# Replacements in a nanobody modeled against a Paracoccaceae integrase

The starting design was a 121-residue nanobody (VHH) that sat across a mostly helical surface of an integrase from Paracoccaceae. All complexes described here were modeled, so both structures and binding outcomes are predictions rather than measurements.

Target sequence: MTKLNDSQLRKLKPTEKTQKIGDGLGLTFVLKPNGSRYWHFNYRWYGKQRTISFGTYPETSLKSARDQRTEAREFLAQKIDPSAERKNSNLAAREAEIAKVRADVHLEELNAD

Starting design: EVQLVESGGGLVQAGGFLRLSCELRGSPGFFYTMAWFRQAPGKEREFVAGMNYNGNAVEFVKGRFTISRDNAKSTVYLQMSSLKPEDTAIYFCARGLARRGMLSPESQDYWGRGTQVTVSS

Modelled complex:
């Protein structure tokens, strides 16, 4: 089975058209004409095509991209949308920060005696 | 099989520091939130710090405890400084789905066994 390796990724050169090279199971390396290199994870969600970016290469290594694919596919097996969880992660952090601010104010009120 | 393995606890004098580690096994944790909780004797488990997928941190003991993440090692850290006797507790690492929030113990789907931190005068 032929899968991507770092040697292949380093040897790829931009052309006038966007190049898309699969690593299997939804993971795709994308090379744009301007030289931008990044990872897409493509999947279907209730009949609709969805795409997640795992970031740029080499900042996101081939290993990291594959690990992210594995976790995203585990979510799909559990019928959880990986795209929604990424968005929910940002919301959860914001909600926790708001709760911290409220807790700090309450503690100051108790200590004002 | 998902497993969270804490380490780095121990006995330390007030004013000291410790770094707790939590290794994620069986999952890289890219899409989950990670959190540290603590439980002192006779008290309920309480949130200490948490970090989302993007590395945004929430720290309830701000200025003294810092959470960080090393994705290459699948490890989350809690750096504890200026430790006080009231920080004495068992510290637990937890993982949860972001949609359930990070603050409540009931929202977490996996827990480590905990590591004891004891701060003496």
């Amino acid at each position: 089975m032929t899968k991507l390796n770092d040697s292949q990724l380093r040897k790829l050169k931009p052309t006038e058209k966007t190049q898309k090279i699969g690593d299997g199971l939804g993971l795709t390396f994308v090379l744009k004409p301007n030289g931008s290199r990044y990872w897409h994870f493509n999947y279907r969600w209730y009949g609709k095509q969805r795409t997640i970016s795992f970031g740029t290469y080499p900042e996101t290594s081939l290993k990291s991209a594959r690990d992210q694919r594995t976790e995203a596919r585990e979510f799909l097996a559990q019928k959880i949308d990986p795209s929604a969880e990424r968005k929910n992660s940002n919301l959860a952090a914001r909600e926790a920060e708001i709760a911290k601010v409220r807790a700090d104010v309450h503690l100051e009120e108790l200590n004002a005696d | 099989e998902v497993q969270l393995v804490e380490s780095g606890g121990g006995l330390v004098q007030a004013g000291g520091f410790l770094r707790l580690s939590c290794e994620l096994r069986g999952s890289p944790g890219f899409f989950y939130t990670m959190a540290w909780f603590r439980q002192a004797p006779g008290k309920e488990r309480e949130f200490v710090a948490g970090m989302n997928y993007n590395g945004n941190a929430v720290e309830f003991v701000k200025g003294r405890f810092t959470i960080s993440r090393d994705n290459a090692k699948s490890t989350v850290y809690l750096q504890m400084s200026s430790l006080k006797p009231e920080d004495t507790a068992i510290y637990f690492c937890a993982r949860g789905l972001a949609r359930r929030g990070m603050l409540s113990p009931e929202s977490q789907d996996y827990w480590g066994r905990g590591t004891q931190v004891t701060v003496s005068s």

Numbering is sequential along each chain and follows no antibody scheme. In CDR1, binder residues P28 to Y32 gathered around target E71, which took hydrogen bonds from their backbone. CDR2 met target R86, S89 and N90, while binder V58 and framework F60 extended the contact toward target K100. In CDR3, binder L97 rested on target F75 and I80, binder R99 formed a salt bridge with target E85, and binder M102 and L103 covered a patch of target alanines, A92, A93 and A96.

## T33H/Y53V

Where T33H/Y53V was made, the binder's predicted affinity climbed. In CDR2, V53 lacked the tyrosine's hydrogen bond to target R86 but kept the packing there and the backbone bond to target S89. In CDR1, T33 had only grazed target S89, and H33 found no stable partner.

Binder N54, N56 and F60 gained hydrogen bonds, which may have offset the loss of the salt bridge from binder R99. Neither replacement could be credited alone, and both were carried forward.

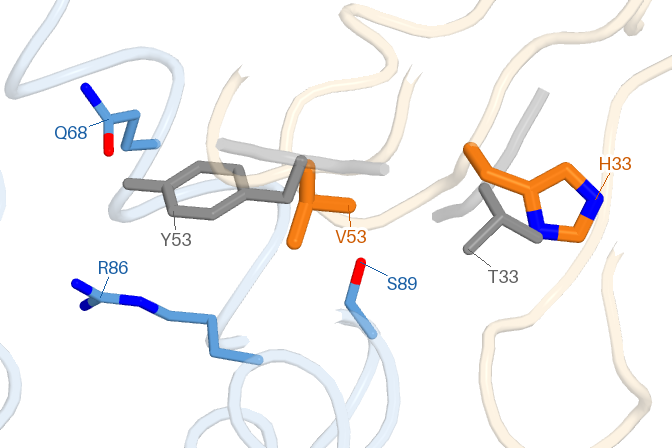
T33H/Y53V near target Q68, R86 and S89, with old side chains in gray, new ones in orange and target residues in blue. In every panel, a dashed line is a polar contact in that particular model; the description keeps to bonds found in a majority of the models.

## P28S

For mutant P28S, the predicted affinity flag read up. The CDR1 proline had simply leaned on target E71. Serine hydrogen-bonded to it through both backbone and side chain and also touched target D67 and Q68. Proline has neither an amide hydrogen nor a hydroxyl, so the new donors plausibly suited the carboxylate.

Binder residues 29 to 31 gave up their backbone bonds to target E71, while binder F30 reached target I52, F54 and R86. P28S was kept.

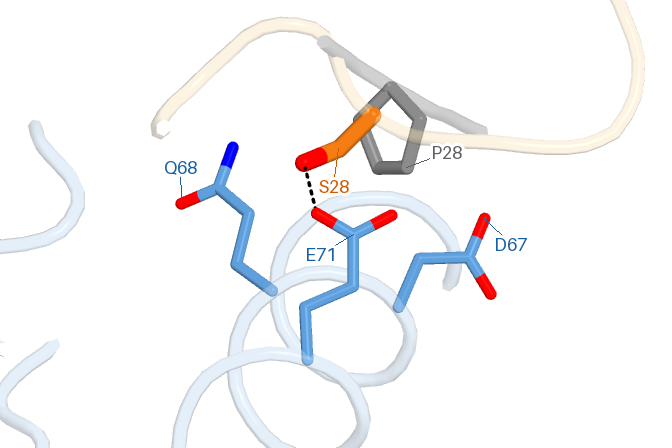
P28S beside target D67, Q68 and E71, with the old binder laid onto the new pose.

## F30L

Bearing the F30L replacement, the binder was predicted to bind far less strongly than the best design so far. The CDR1 ring had contacted target I52, F54, Q68 and R86, and the smaller leucine may have been unable to sustain that loop arrangement. No reliable pose emerged to confirm this, and the mutant was set aside.

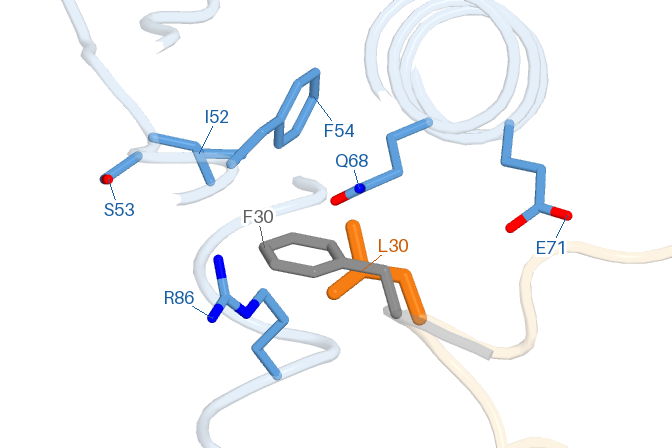
F30L with target I52, S53, F54, Q68, E71 and R86.

## S27Y/N52G

Where S27Y/N52G was made, predicted affinity fell sharply, and the binder could not be placed with confidence. S27 in CDR1 had hydrogen-bonded to target E71, and N52 in CDR2 to target S89 and N90. Tyrosine may have been too bulky for the first site, and glycine had no side chain for the second. The pair was dropped.

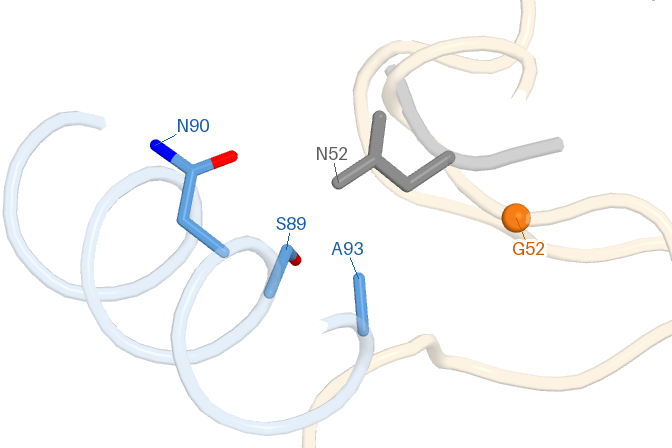
N52G with target S89, N90 and A93.

## F31L

Mutant F31L was flagged down for predicted affinity. In CDR1, leucine retained the ring's contacts with target E71, F75 and P82 but no longer reached target A72 or R86. Binder G29 and F30 regained backbone bonds to target E71 as binder S28 lost its own, and F30 let go of target I52. Leucine seemed a poorer fit while phenylalanine remained next door, and the mutant was not kept.

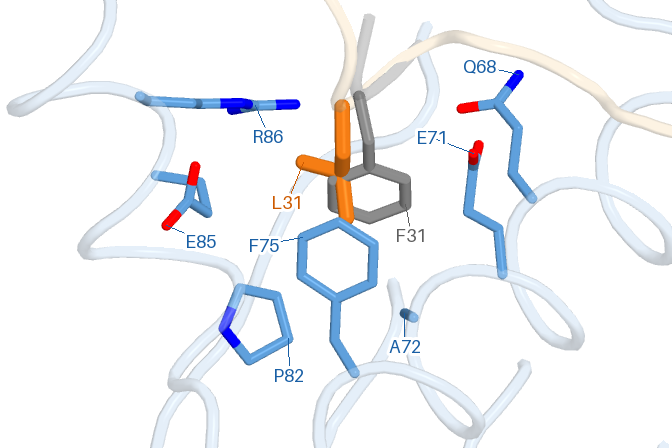
F31L among target Q68, E71, A72, F75, P82, E85 and R86.

## F31L/N52T

Bearing F31L/N52T, the binder was expected to hold the target less strongly. Binder L31 touched target E71, A72, F75 and P82 and made a backbone bond to E71, but again missed target R86. In CDR2, T52 rested against target A93 without the asparagine's hydrogen bonds to target S89 and N90, perhaps for lack of reach. The best design so far was unchanged.

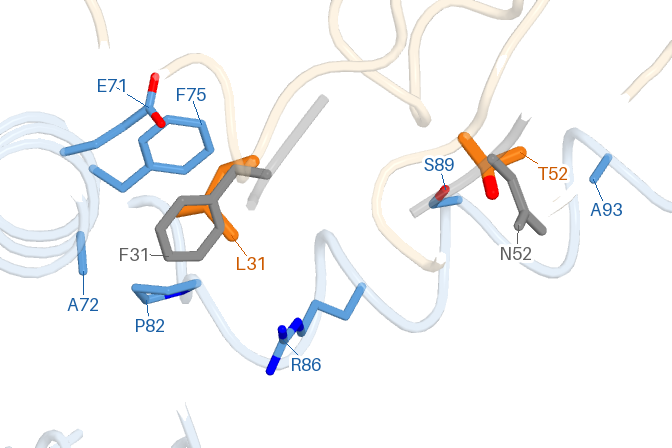
F31L/N52T with target E71, A72, F75, P82, R86, S89 and A93.

## F30L/F31L

Where F30L and F31L were made together, modeled affinity rose, although each had lowered it alone. Binder L30 left target I52, F54 and R86 and lay against target S64 and Q68. Binder L31 covered target Q68, E71, A72 and F75. Both leucines and binder G29 made backbone bonds to target E71, and binder Y32 settled onto target E71 and F75.

CDR2 lost some contacts with target R86 and N90. Even so, shrinking both side chains apparently let CDR1 seat along the helix in a way that neither single replacement allowed. This became the best design so far.

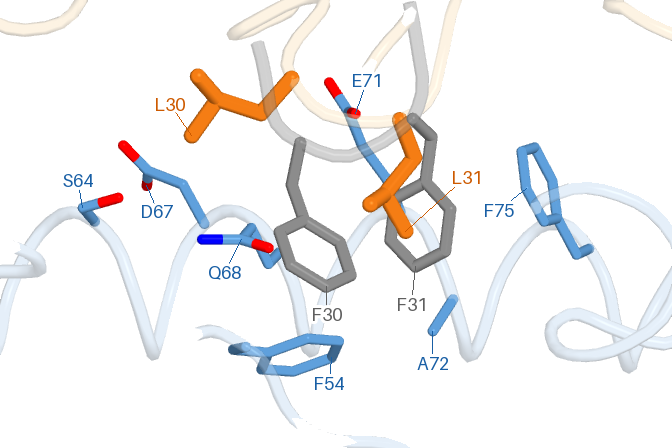
F30L/F31L with target F54, S64, D67, Q68, E71, A72 and F75.

## L31T/L103W

For L31T/L103W, the predicted affinity flag read far down, with no dependable pose. Threonine offered less nonpolar surface where binder L31 had covered target A72 and F75. In CDR3, tryptophan may have crowded the spot where L103 met target A96. Their effects could not be separated, and neither was kept.

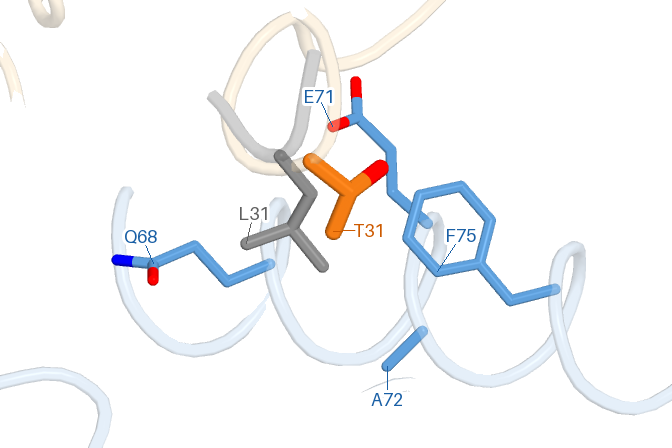
L31T laid onto the earlier design's pose, with target Q68, E71, A72 and F75.

## L30S

Bearing L30S, the binder was predicted to bind much less strongly. Serine still touched target Q68 but lost the leucine's packing against target S64 and its backbone bond to target E71. A larger nonpolar side chain probably helped hold this part of CDR1 against the helix. A new backbone bond from binder F60 to target K100 did not compensate, and L30 stayed.

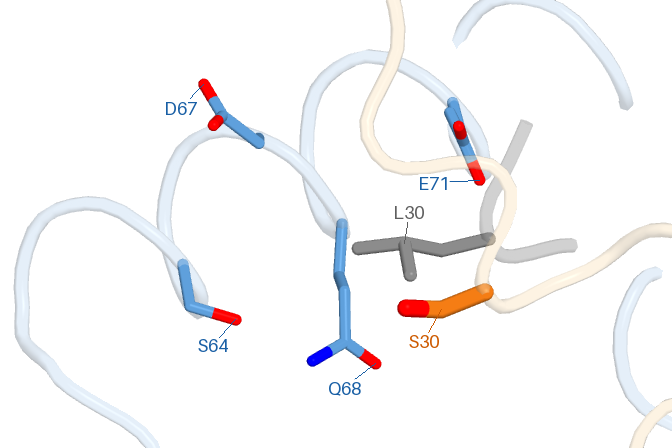
L30S beside target S64, D67, Q68 and E71.

## L97G/L103Q

Where L97G/L103Q was made, computed affinity dropped steeply, and the binder's placement became uncertain. In CDR3, L97 had lain against target F75, I80 and E85, and L103 against target A96. Removing one side chain and making the other polar likely weakened hydrophobic packing at one or both sites. Both leucines were retained.

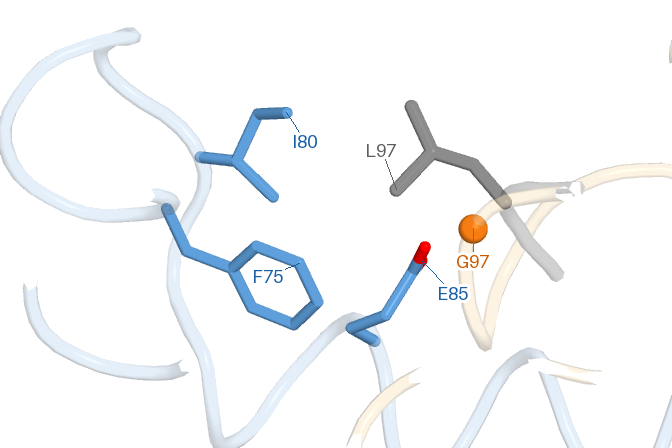
L97G laid onto the earlier design's pose, with target F75, I80 and E85.

## S28T

Mutant S28T was flagged down for predicted affinity. Threonine reproduced the CDR1 serine's packing against target D67 and both kinds of hydrogen bond to target E71. The contacts did not explain why an extra methyl group was unfavorable. S28 stayed.

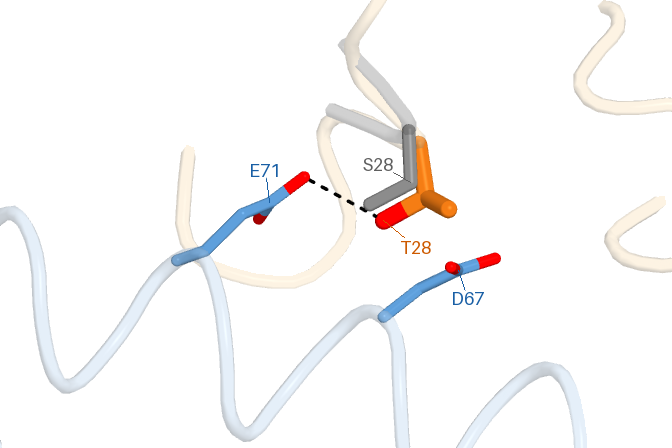
S28T with target D67 and E71.

## Y32H/L97M

Bearing Y32H/L97M, the binder was expected to bind far more weakly, and no trustworthy pose was found. Y32 in CDR1 and L97 in CDR3 had both touched target F75. A smaller, more polar ring and a more flexible chain may have covered that aromatic residue less well. The pair was discarded.

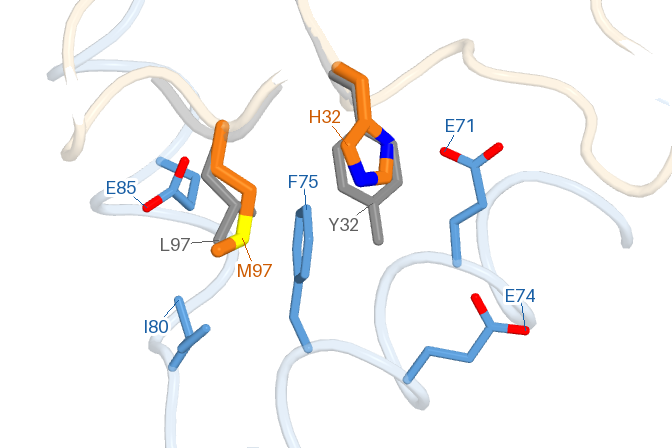
Y32H/L97M with target E71, E74, F75, I80 and E85.

## L30K/L103G

Where L30K/L103G was made, predicted affinity fell heavily, leaving no well-defined complex. Lysine put a charge where binder L30 had packed against target S64 and Q68, and glycine removed the CDR3 side chain that met target A96. Lost nonpolar contact was a plausible cause at either site. Neither replacement went forward.

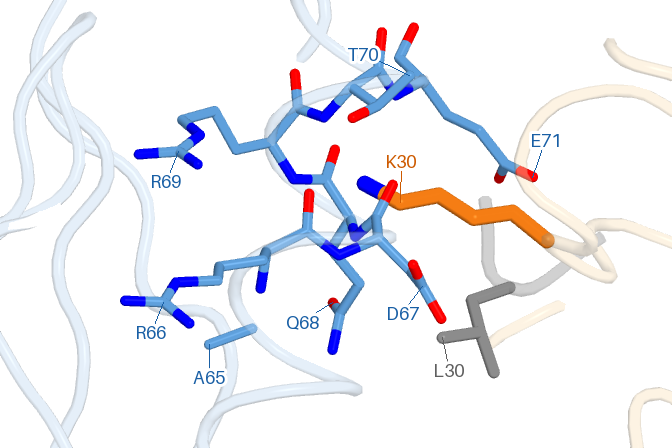
L30K laid onto the earlier design's pose, with target residues A65 through E71.

## L31K/Y32K

For L31K/Y32K, the predicted affinity flag read sharply down. Lysines in CDR1 could in principle pair with target E71, but they replaced side chains that had packed against both that glutamate and target F75. Charge seemed a poor substitute for this packing, though the pose was too uncertain to inspect. The mutant was dropped.

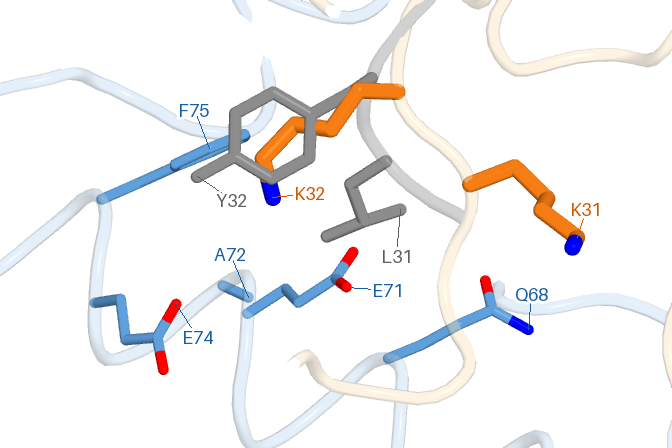
L31K/Y32K laid onto the earlier design's pose, with target Q68, E71, A72, E74 and F75.

## L103F

Bearing L103F, the binder was modeled as binding much less strongly. Phenylalanine touched target A96 as the CDR3 leucine had, but binder N52 and V58 both lost contact with target A93. The larger, stiffer ring may have held CDR2 slightly off the helix, suggesting that shape mattered here as well as hydrophobicity. L103 stayed.

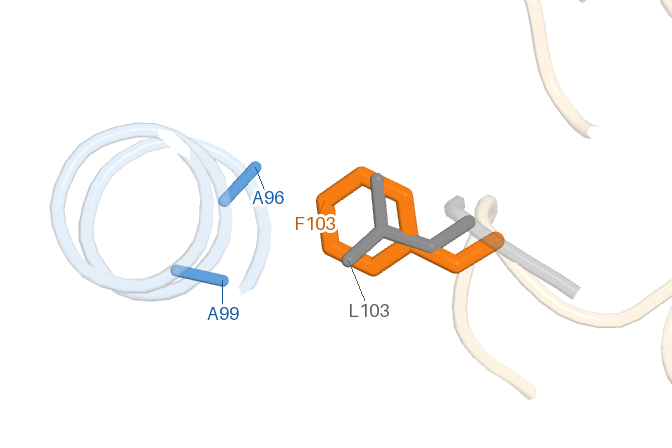
L103F with target A96 and A99.

## V58M/L97N

Where V58M/L97N was made, predicted affinity declined steeply and the pose shifted. In CDR2, M58 kept the valine's contact with target A96 but lost target A93. In CDR3, N97 kept target F75 but lost target I80 and E85, consistent with a polar amide suiting that largely nonpolar patch poorly. Binder L30 and N52 also lost packing. Either replacement could have driven the shift, and both were discarded.

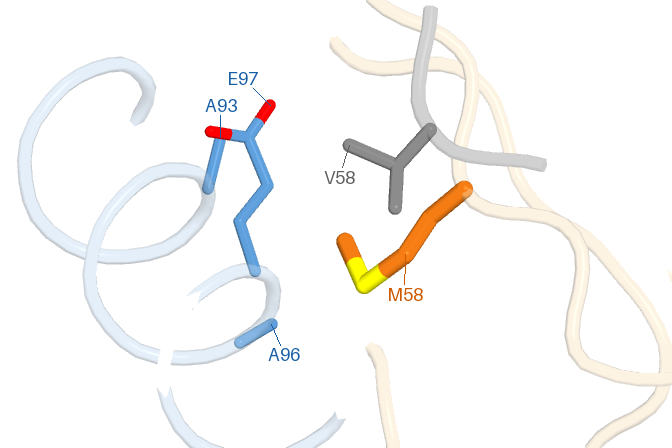
V58M with target A93, A96 and E97.

## Q108Y

Mutant Q108Y was flagged up for predicted affinity. Neither glutamine nor tyrosine at this CDR3 position made lasting contact with the target. Elsewhere, binder H33 gained a hydrogen bond and packing with target S89, and binder A98 gained packing against target E85. The benefit was presumably indirect, perhaps through tyrosine supporting the binder's own loops. Q108Y was carried forward.

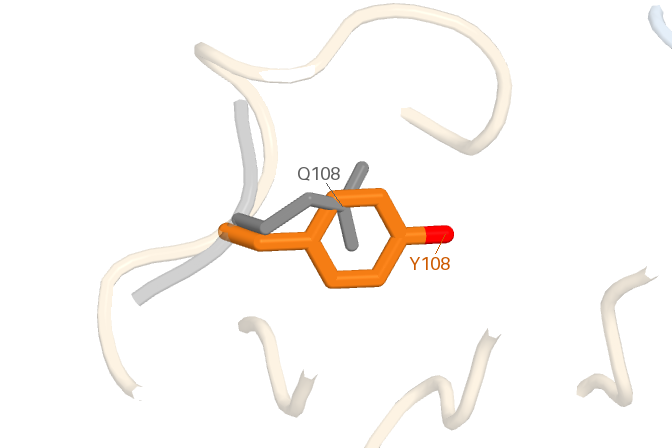
Q108Y, with no target residue close enough to be drawn.

## G29R/E59W

Bearing G29R/E59W, the binder was predicted to bind far less strongly and could not be positioned reliably. Both original residues had bonded through their backbones, G29 in CDR1 to target E71 and E59 in CDR2 to target K100. Arginine may have restricted a turn that glycine allowed, while tryptophan added bulk and removed a negative charge near the target lysine. Neither was kept.

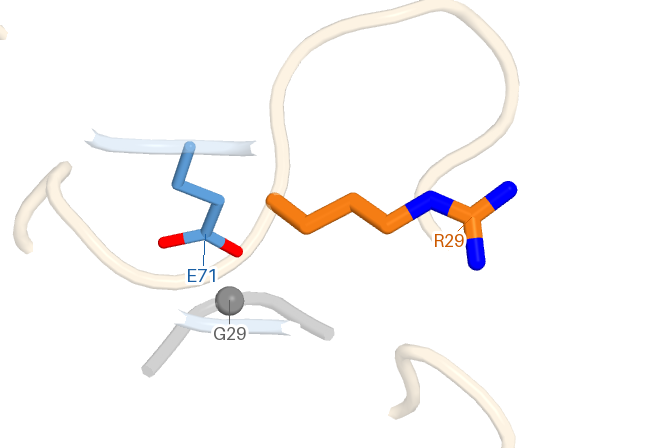
G29R with target E71.

## M102F

Where M102F was made, predicted affinity was roughly preserved. The CDR3 methionine had touched only target A93, whereas phenylalanine spread across target A92, A93 and A96. Binder N52 lost its packing against target S89, which may have canceled the gain. M102 was retained.

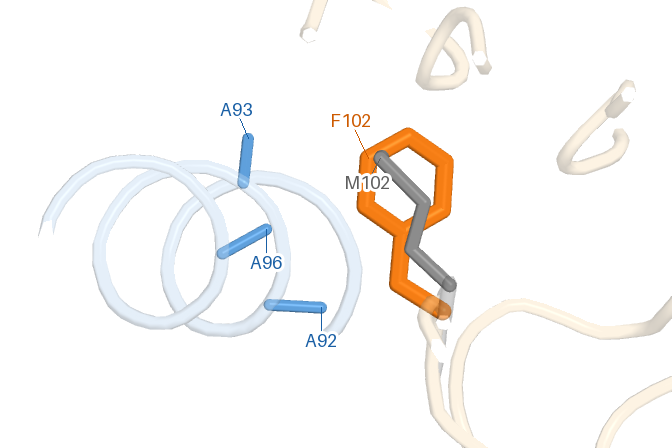
M102F with target A92, A93 and A96.

## The resulting design

The best design overall carried P28S/F30L/F31L/T33H/Y53V/Q108Y. Its predicted binding was far better than that of the starting design, and its interface was modeled with confidence.

Final design: EVQLVESGGGLVQAGGFLRLSCELRGSSGLLYHMAWFRQAPGKEREFVAGMNVNGNAVEFVKGRFTISRDNAKSTVYLQMSSLKPEDTAIYFCARGLARRGMLSPESYDYWGRGTQVTVSS

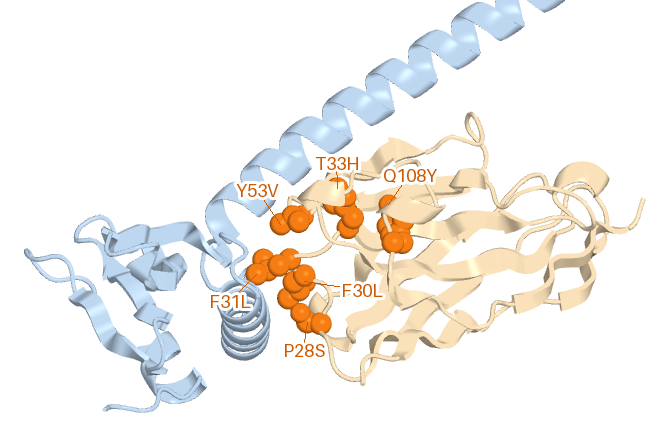
The whole final complex, with the target in pale blue, the binder in pale orange and side chains that differ from the start as orange spheres.

## What this target wants from a binder

The predictions favored a CDR1 that surrounded target E71 with hydrogen bonds, supplied by serines at binder positions 27 and 28 and by the backbone from 28 to 31, with glycine retained at 29. Leucines at binder positions 30 and 31 packed along the same helix, but improved on the phenylalanines only as a pair. Replacements at neighboring positions can therefore deserve a joint test even after each has lost alone.

Nonpolar cover was favored at two sites: binder L31, Y32 and L97 around target F75, with L97 also reaching target I80, and binder V58, M102 and L103 over target A93 and A96. Phenylalanine was tolerated at binder position 102 but strongly disfavored at 103. Between these sites, the polar binder residues H33, N52 and N54 hydrogen-bonded to target S89 and N90, and the backbone of binder A98 and R99 held target E85. Tyrosine at binder position 108 helped without a steady contact of its own.

The predictions argued against polar, charged or glycine replacements of the interface leucines, against threonine at binder position 28, and against added bulk at binder positions 27 and 29 or loss of the amide at 52. Much of that evidence came from double mutants, so the clearest single-position warnings were S28T, L30S and L103F.